Side-chain replacements in a minibinder against a Thermoprotei protein

The target is a polymerase nucleotidyl transferase domain-containing protein from Thermoprotei, or possibly one domain of it. Its sequence is: MYDRWLEALRELTRWKEAEASRLIEELCRNALVVVLFGSRARGDFTPLSDWDLLAVIERGEYRLEQRRIGQVVWLPLDKLEEVLERSMVILDAVVDGRPLCGDFEVFARIKAEVEEYIKRRGLVRTRHGWVAAP

The site of interest includes a helical stretch of the target from Y2 to K16, which carries aromatic side chains and several leucines. It also takes in M1, S39, the loop from D44 to D50, and R68.

The binder is a helical protein of 93 residues, with this starting sequence: SKYSKKELREFIKEGTEAVKEAEKKGEEEIAVAFLNVIVELNKAAGEPKKAAKVEARVEELVKSGKVSKATADQYKKAFGSNEELFDSFLSKV

Co-folded model of the target and the binder:
């Protein structure tokens, strides 16, 4: 019983890592830059934690795509300013994010723009999201 | 997975005993890891919609001092949609 559950843990861990590797490779072929965010980027994760990935594309639609192993957030670069006004996910993703592949300078420029947006709007990070400072 | 939903649920019930064994051994990290396996298996097996009821019961365990807040958060994740599994885990049968 106990040993079977240790093996189940190993098998699911290997499966999730293999699926993540395949997904990251797919995204790296199709995006300008792929960025890891969430608990895995912050270092407060377990082996079975979700993989949260930001895929930056030049044009397209902002959307969240659920996968069995986590989520992919598709960010069209030509709509970054629009997305910043309506989504706190991008604020978290960029602040926590660690680029995995692609053009890291594209991510650096996004990060600079997001940080300037946060400063301009006086946003502070709380446990419940980003809110304007008094 | 190749397993039926019934087989997955039976395996998940076995996992509640593995969690208890890890806790008894003082192996908190393994107990948390097993709870996370239960979370993944619940996704494959389909979840009943009873999350609020389990959450209230877990909060009572915290108030009575029977579990830590950190452990309670893991119980909510693993059992939050499956009151039958939670009952099995508590050995109330």
């Amino acid at each position: 019983m106990y040993d079977r559950w240790l093996e189940a843990l190993r098998e699911l861990t290997r499966w999730k890592e293999a699926e993540a590797s395949r997904l990251i490779e797919e995204l790296c072929r199709n995006a300008l830059v792929v960025v890891l965010f969430g608990s895995r980027a912050r270092g407060d994760f377990t082996p079975l934690s979700d993989w949260d990935l930001l895929a930056v594309i030049e044009r397209g639609e902002y959307r969240l795509e659920q996968r069995r192993i986590g989520q992919v957030v598709w960010l069209p670069l030509d709509k970054l300013e629009e997305v910043l006004e309506r989504s706190m996910v991008i604020l978290d993703a960029v602040v926590d994010g660690r680029p995995l592949c692609g053009d890291f300078e594209v991510f650096a420029r996004i990060k600079a723009e997001v940080e300037e947006y946060i400063k301009r709007r006086g946003l502070v990070r709380t446990r419940h999201g980003w809110v304007a400072a008094p | 997975s190749k397993y039926s939903k019934k087989e997955l649920r039976e395996f998940i019930k076995e996992g509640t005993e593995a969690v208890k064994e890890a806790e008894k051994k003082g192996e908190e990290e393994i107990a948390v890891a097993f709870l996370n396996v239960i979370v993944e298996l619940n996704k494959a097996a389909g979840e009943p919609k009873k999350a609020a009821k389990v959450e209230a019961r877990v909060e009572e365990l915290v108030k009575s001092g029977k579990v830590s807040k950190a452990t309670a958060d893991q119980y909510k994740k693993a059992f939050g949609s499956n009151e039958e599994l939670f009952d099995s885990f508590l050995s109330k049968v």

All structures here are computed models, and the outcomes for binding are computational predictions that no experiment has tested. Each mutant is made from, and compared with, the best design so far, called the baseline. The starting design cannot be placed reliably on the target, so its residues have no assignable contacts.

The first mutant, A18K, exchanges a small alanine in binder helix 1 for a long, positively charged lysine. It ranks lower than the baseline. Its placement is also uncertain, so no particular contact can be blamed.

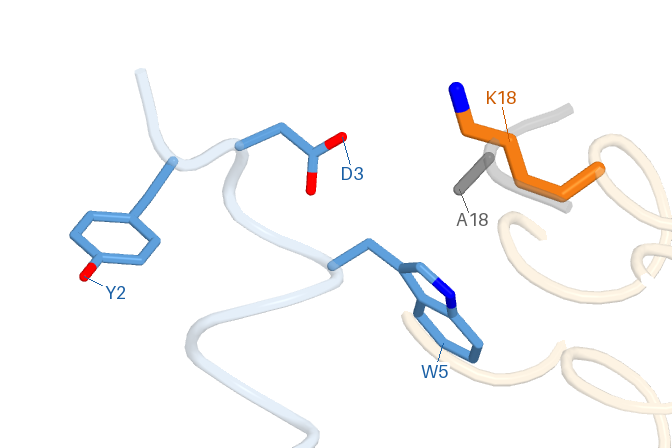
Binder replacement A18K, with the old side chain in gray, the new one in orange, and target Y2, D3 and W5 in blue. Here and below, any dashes link polar atoms that lie close in one sampled model; a bond that most other predictions lack is treated as absent in the text.

G15W and K25W put two tryptophans into helix 1, in place of a glycine and a lysine. This mutant is expected to be a weaker binder. Large aromatic rings offer plenty of surface to bury, but these two do not give the binder a defined position.

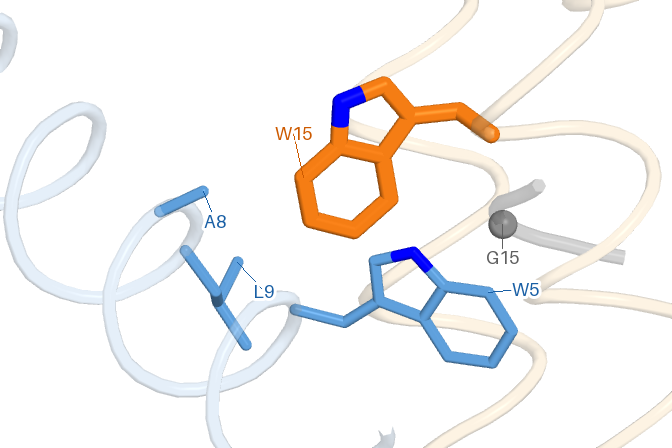
Binder replacement G15W with target W5, A8 and L9.

E14S shortens an acidic side chain in helix 1 and removes its charge, while F34Y adds a hydroxyl to a ring in helix 2. The pair is predicted to bind more weakly. No dependable model of the complex emerges, and the two effects cannot be separated.

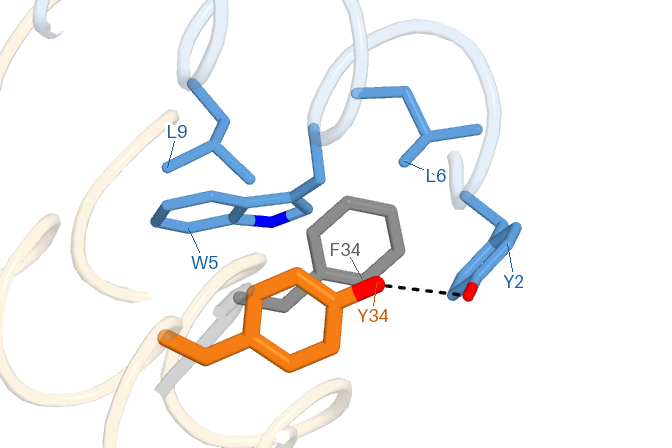
Binder replacement F34Y with target Y2, W5, L6 and L9.

K25A and E40A trim a charged residue in each of the first two helices to alanine. The mutant ranks lower. Alanine generally suits a helix, but the docking stays unresolved and offers no reason for the decline.

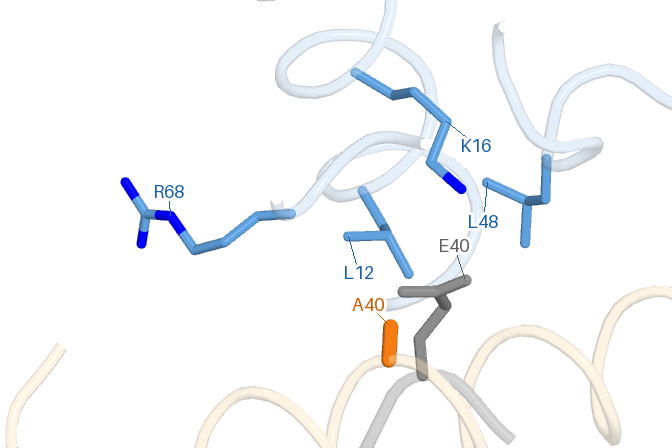
Binder replacement E40A with target L12, K16, L48 and R68.

E14Q alone neutralizes the helix 1 glutamate while preserving its size. The ranking is essentially unchanged, and the replacement is not kept. This charge seems to matter little while the binder lacks a settled position.

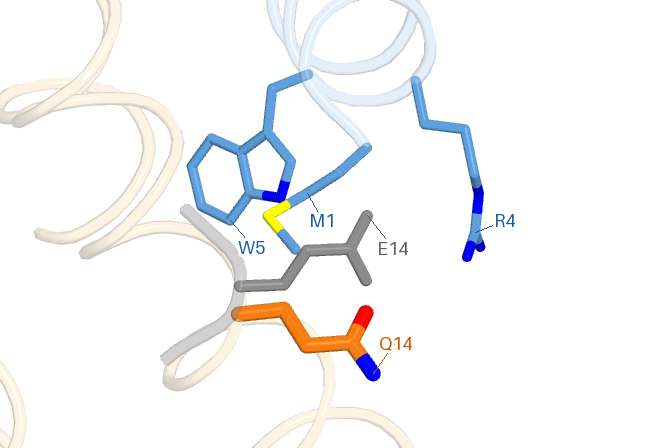
Binder replacement E14Q with target M1, R4 and W5.

G15I places a branched hydrophobic residue in helix 1, and E27F puts an aromatic ring in the following loop. Binding is predicted to be weaker. As with the two tryptophans, extra nonpolar bulk in this region yields no trustworthy arrangement of the two proteins.

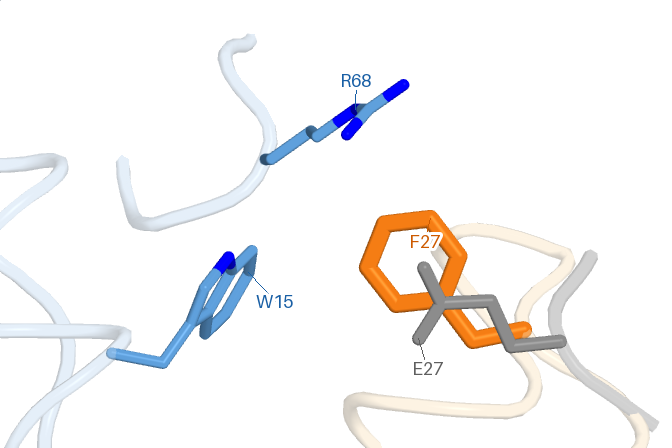
Binder replacement E27F with target W15 and R68, the old binder superimposed on the new pose.

F11L and E14G reduce the size of two side chains in helix 1. This mutant ranks below the baseline. Glycine may destabilize the helix, although no reliable interface is available to support an explanation.

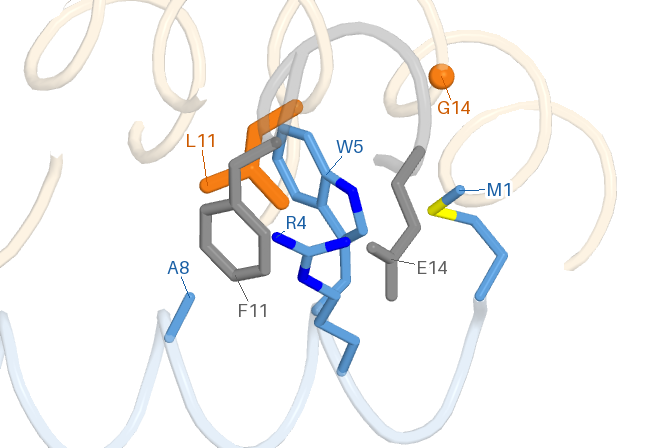
Binder replacements F11L and E14G with target M1, R4, W5 and A8.

E14Q returns alongside K25V, removing two charges from helix 1. The result is expected to be a weaker binder, and its placement remains unclear. Since E14Q alone makes little difference, K25V is the likelier cause, perhaps because position 25 favors its lysine over valine, as it may over alanine and tryptophan.

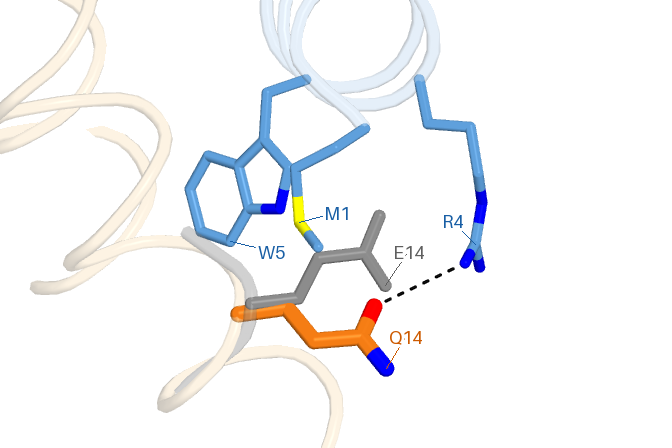
Binder replacement E14Q in the double mutant, with target M1, R4 and W5.

Q74E introduces a negative charge in helix 4 of the starting design, and K92L exchanges a lysine in helix 5 for leucine. The mutant ranks higher and becomes the baseline. The binder can now be placed on the target, yet neither new residue touches it consistently. Direct contacts therefore do not explain the gain, and neither replacement can be credited alone.

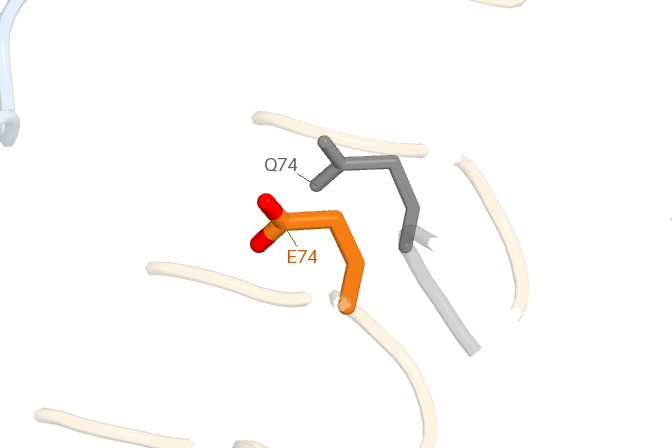
Binder replacement Q74E, with no target residue near enough to draw.

V37P and T71A are made on this new baseline. Binder V37, in helix 2, lies against target W5, L9, L12 and L48, whereas binder T71, in helix 4, has no regular partner. The mutant is predicted to bind much more tightly, and both replacements are carried forward.

P37 touches only target W5, and A71 just grazes target T46, but the binder as a whole shifts. Binder K25 now rests on target Y2, binder I30 meets target L6, and binder E74 forms a hydrogen bond to target S49. In exchange, binder F11 gives up its packing against target R4 and W5, and binder N36 loses a hydrogen bond to target T46. Proline often bends a helix, so it may reshape helix 2 and allow a better overall fit, although its effect is not isolated from that of T71A.

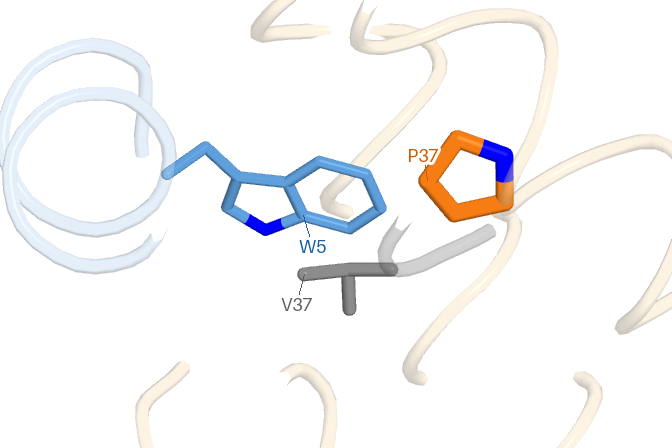
Binder replacement V37P with target W5, the old binder superimposed on the new pose.

I12V removes one carbon from a helix 1 residue that has no consistent contact with the target. The mutant ranks about level with the baseline, which keeps its isoleucine. V12 likewise stays out of the interface. A salt bridge between binder K77 and target D50 disappears, suggesting that this pairing contributes little.

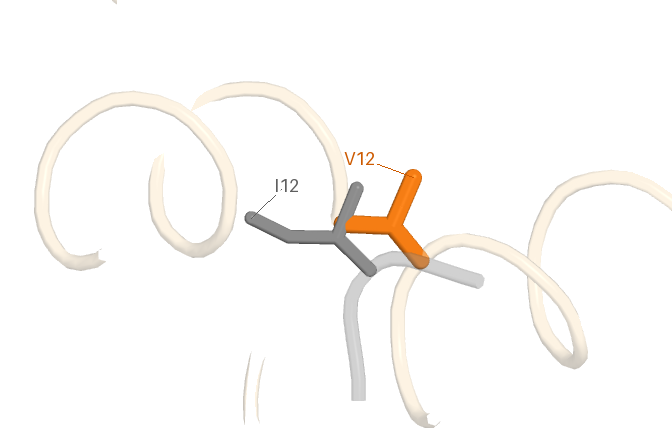
Binder replacement I12V, with no target residue near enough to draw.

I38K and Y75M alter two interface residues: I38, in helix 2, sits against target W5, and Y75, in helix 4, against target T46 and L48. The mutant is expected to be a far weaker binder, and it can no longer be docked with confidence. Burying a lysine charge in a nonpolar contact is probably costly, and flexible methionine may be a poor substitute for a flat ring. Either or both could be responsible.

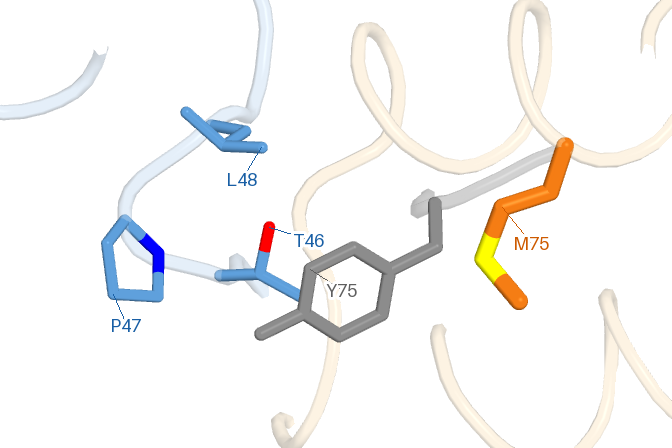
Binder replacement Y75M with target T46, P47 and L48, the mutant superimposed on the earlier design's pose.

E47D shortens an acidic side chain in a binder loop, where the glutamate has no lasting contact with the target. The mutant ranks higher and becomes the baseline. D47 has no such contact either, so the interface does not account for the result. An effect on the shape of the loop is one possibility.

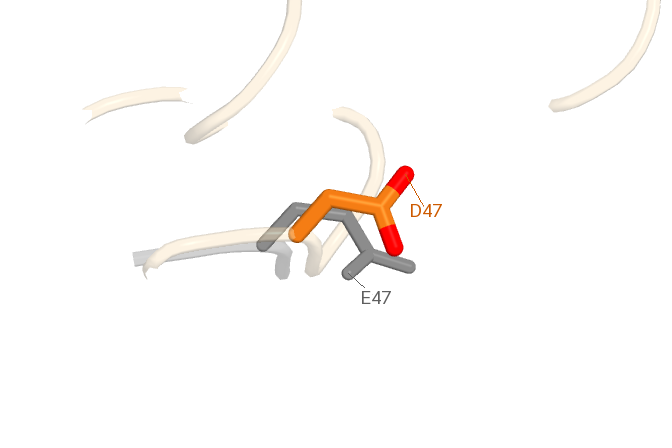
Binder replacement E47D, with no target residue near enough to draw.

E27V and F34Y change two neighbors of target Y2. Binder E27 forms a hydrogen bond to it, and binder F34 nestles among target Y2, W5, L6 and L9. The mutant is predicted to bind much more weakly, and its position becomes uncertain. The valine side chain cannot make the hydrogen bond, and the tyrosine hydroxyl may fit poorly in a largely nonpolar patch. Both mutants containing F34Y rank lower, but each also carries a second replacement.

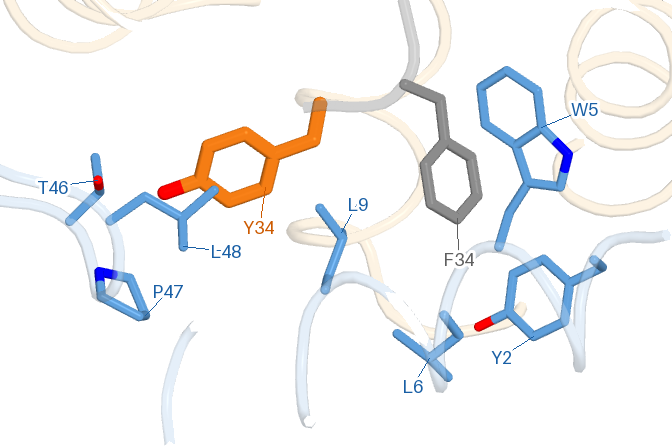
Binder replacement F34Y with target residues including Y2, W5, L6 and L9, the mutant superimposed on the earlier design's pose.

N82E and L85W lie in a binder loop and in helix 5, respectively. N82 forms a hydrogen bond to the backbone of target R68, and L85 touches target L12. The mutant ranks lower and is set aside. W85 reaches both L12 and K16 of the target, and binder A33 gains a contact with target L9, but E82 has no steady partner. Unlike asparagine, a charged glutamate side chain cannot donate a hydrogen bond, and the lost bond may outweigh the added packing.

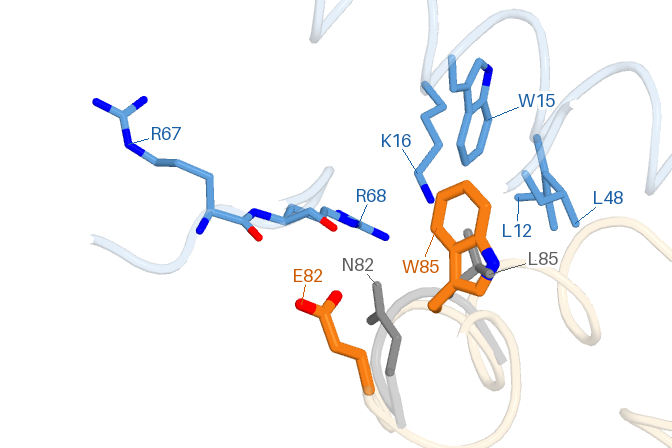
Binder replacements L85W and N82E with target residues including L12, W15, K16 and R68.

F11N and F34R exchange two phenylalanines for polar residues. F11 only brushes target W5, whereas F34 contacts target Y2, W5, L6 and L9. The mutant ranks far lower, with no reliable placement, and the baseline stands. A charged arginine in that hydrophobic patch is the likelier cause, although F11N could also disturb the binder's own fold.

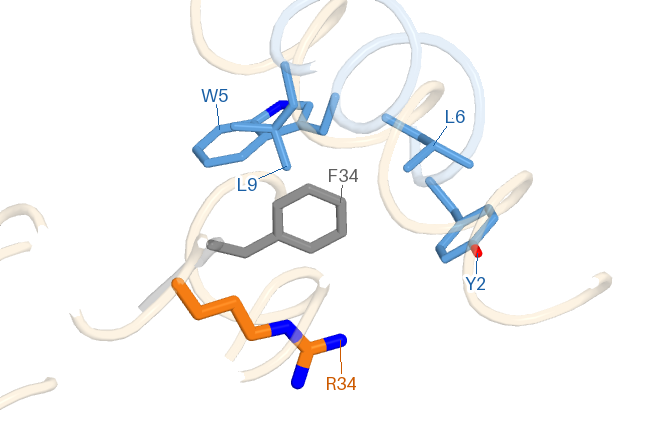
Binder replacement F34R with target Y2, W5, L6 and L9, the mutant superimposed on the earlier design's pose.

The best design overall carries V37P, E47D, T71A, Q74E and K92L. It ranks far higher than the starting design, and its interface is modeled with confidence. Its sequence is: SKYSKKELREFIKEGTEAVKEAEKKGEEEIAVAFLNPIVELNKAAGDPKKAAKVEARVEELVKSGKVSKAAADEYKKAFGSNEELFDSFLSLV

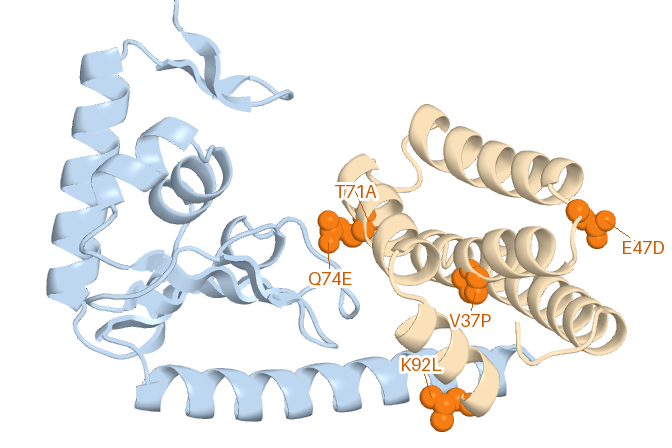
The whole final complex, with the target in pale blue, the binder in pale orange, and side chains that differ from the start as orange spheres.

The predictions favor a binder that covers the target's first helix with nonpolar side chains. Binder F34 spans target Y2, W5, L6 and L9, while binder F89 spans target W5, A8, L9 and L12. Binder A18, P37, I38 and V93 also gather around target W5, and binder L85 and L92 cover target L12. Against the target's loop, binder Y75, A78 and F79 supply aromatic and small nonpolar surfaces for L48.

Polar side chains complete the modeled interface. Binder E27 forms a hydrogen bond to target Y2, binder E74 to target S39 and S49, and binder N82 to the backbone of target R68. Binder E14 and E84 form salt bridges with target R4 and R68, respectively. These roles are read from the final model, and none is isolated by a single replacement in that design.

On this evidence, the predictions favor phenylalanine at binder position 34, a hydrophobic residue at 38, an aromatic one at 75, hydrogen-bonding partners at 27 and 82, and proline at 37 together with alanine at 71. They argue against placing charge in the nonpolar patch around target W5, and against trading an existing hydrogen bond for extra bulk.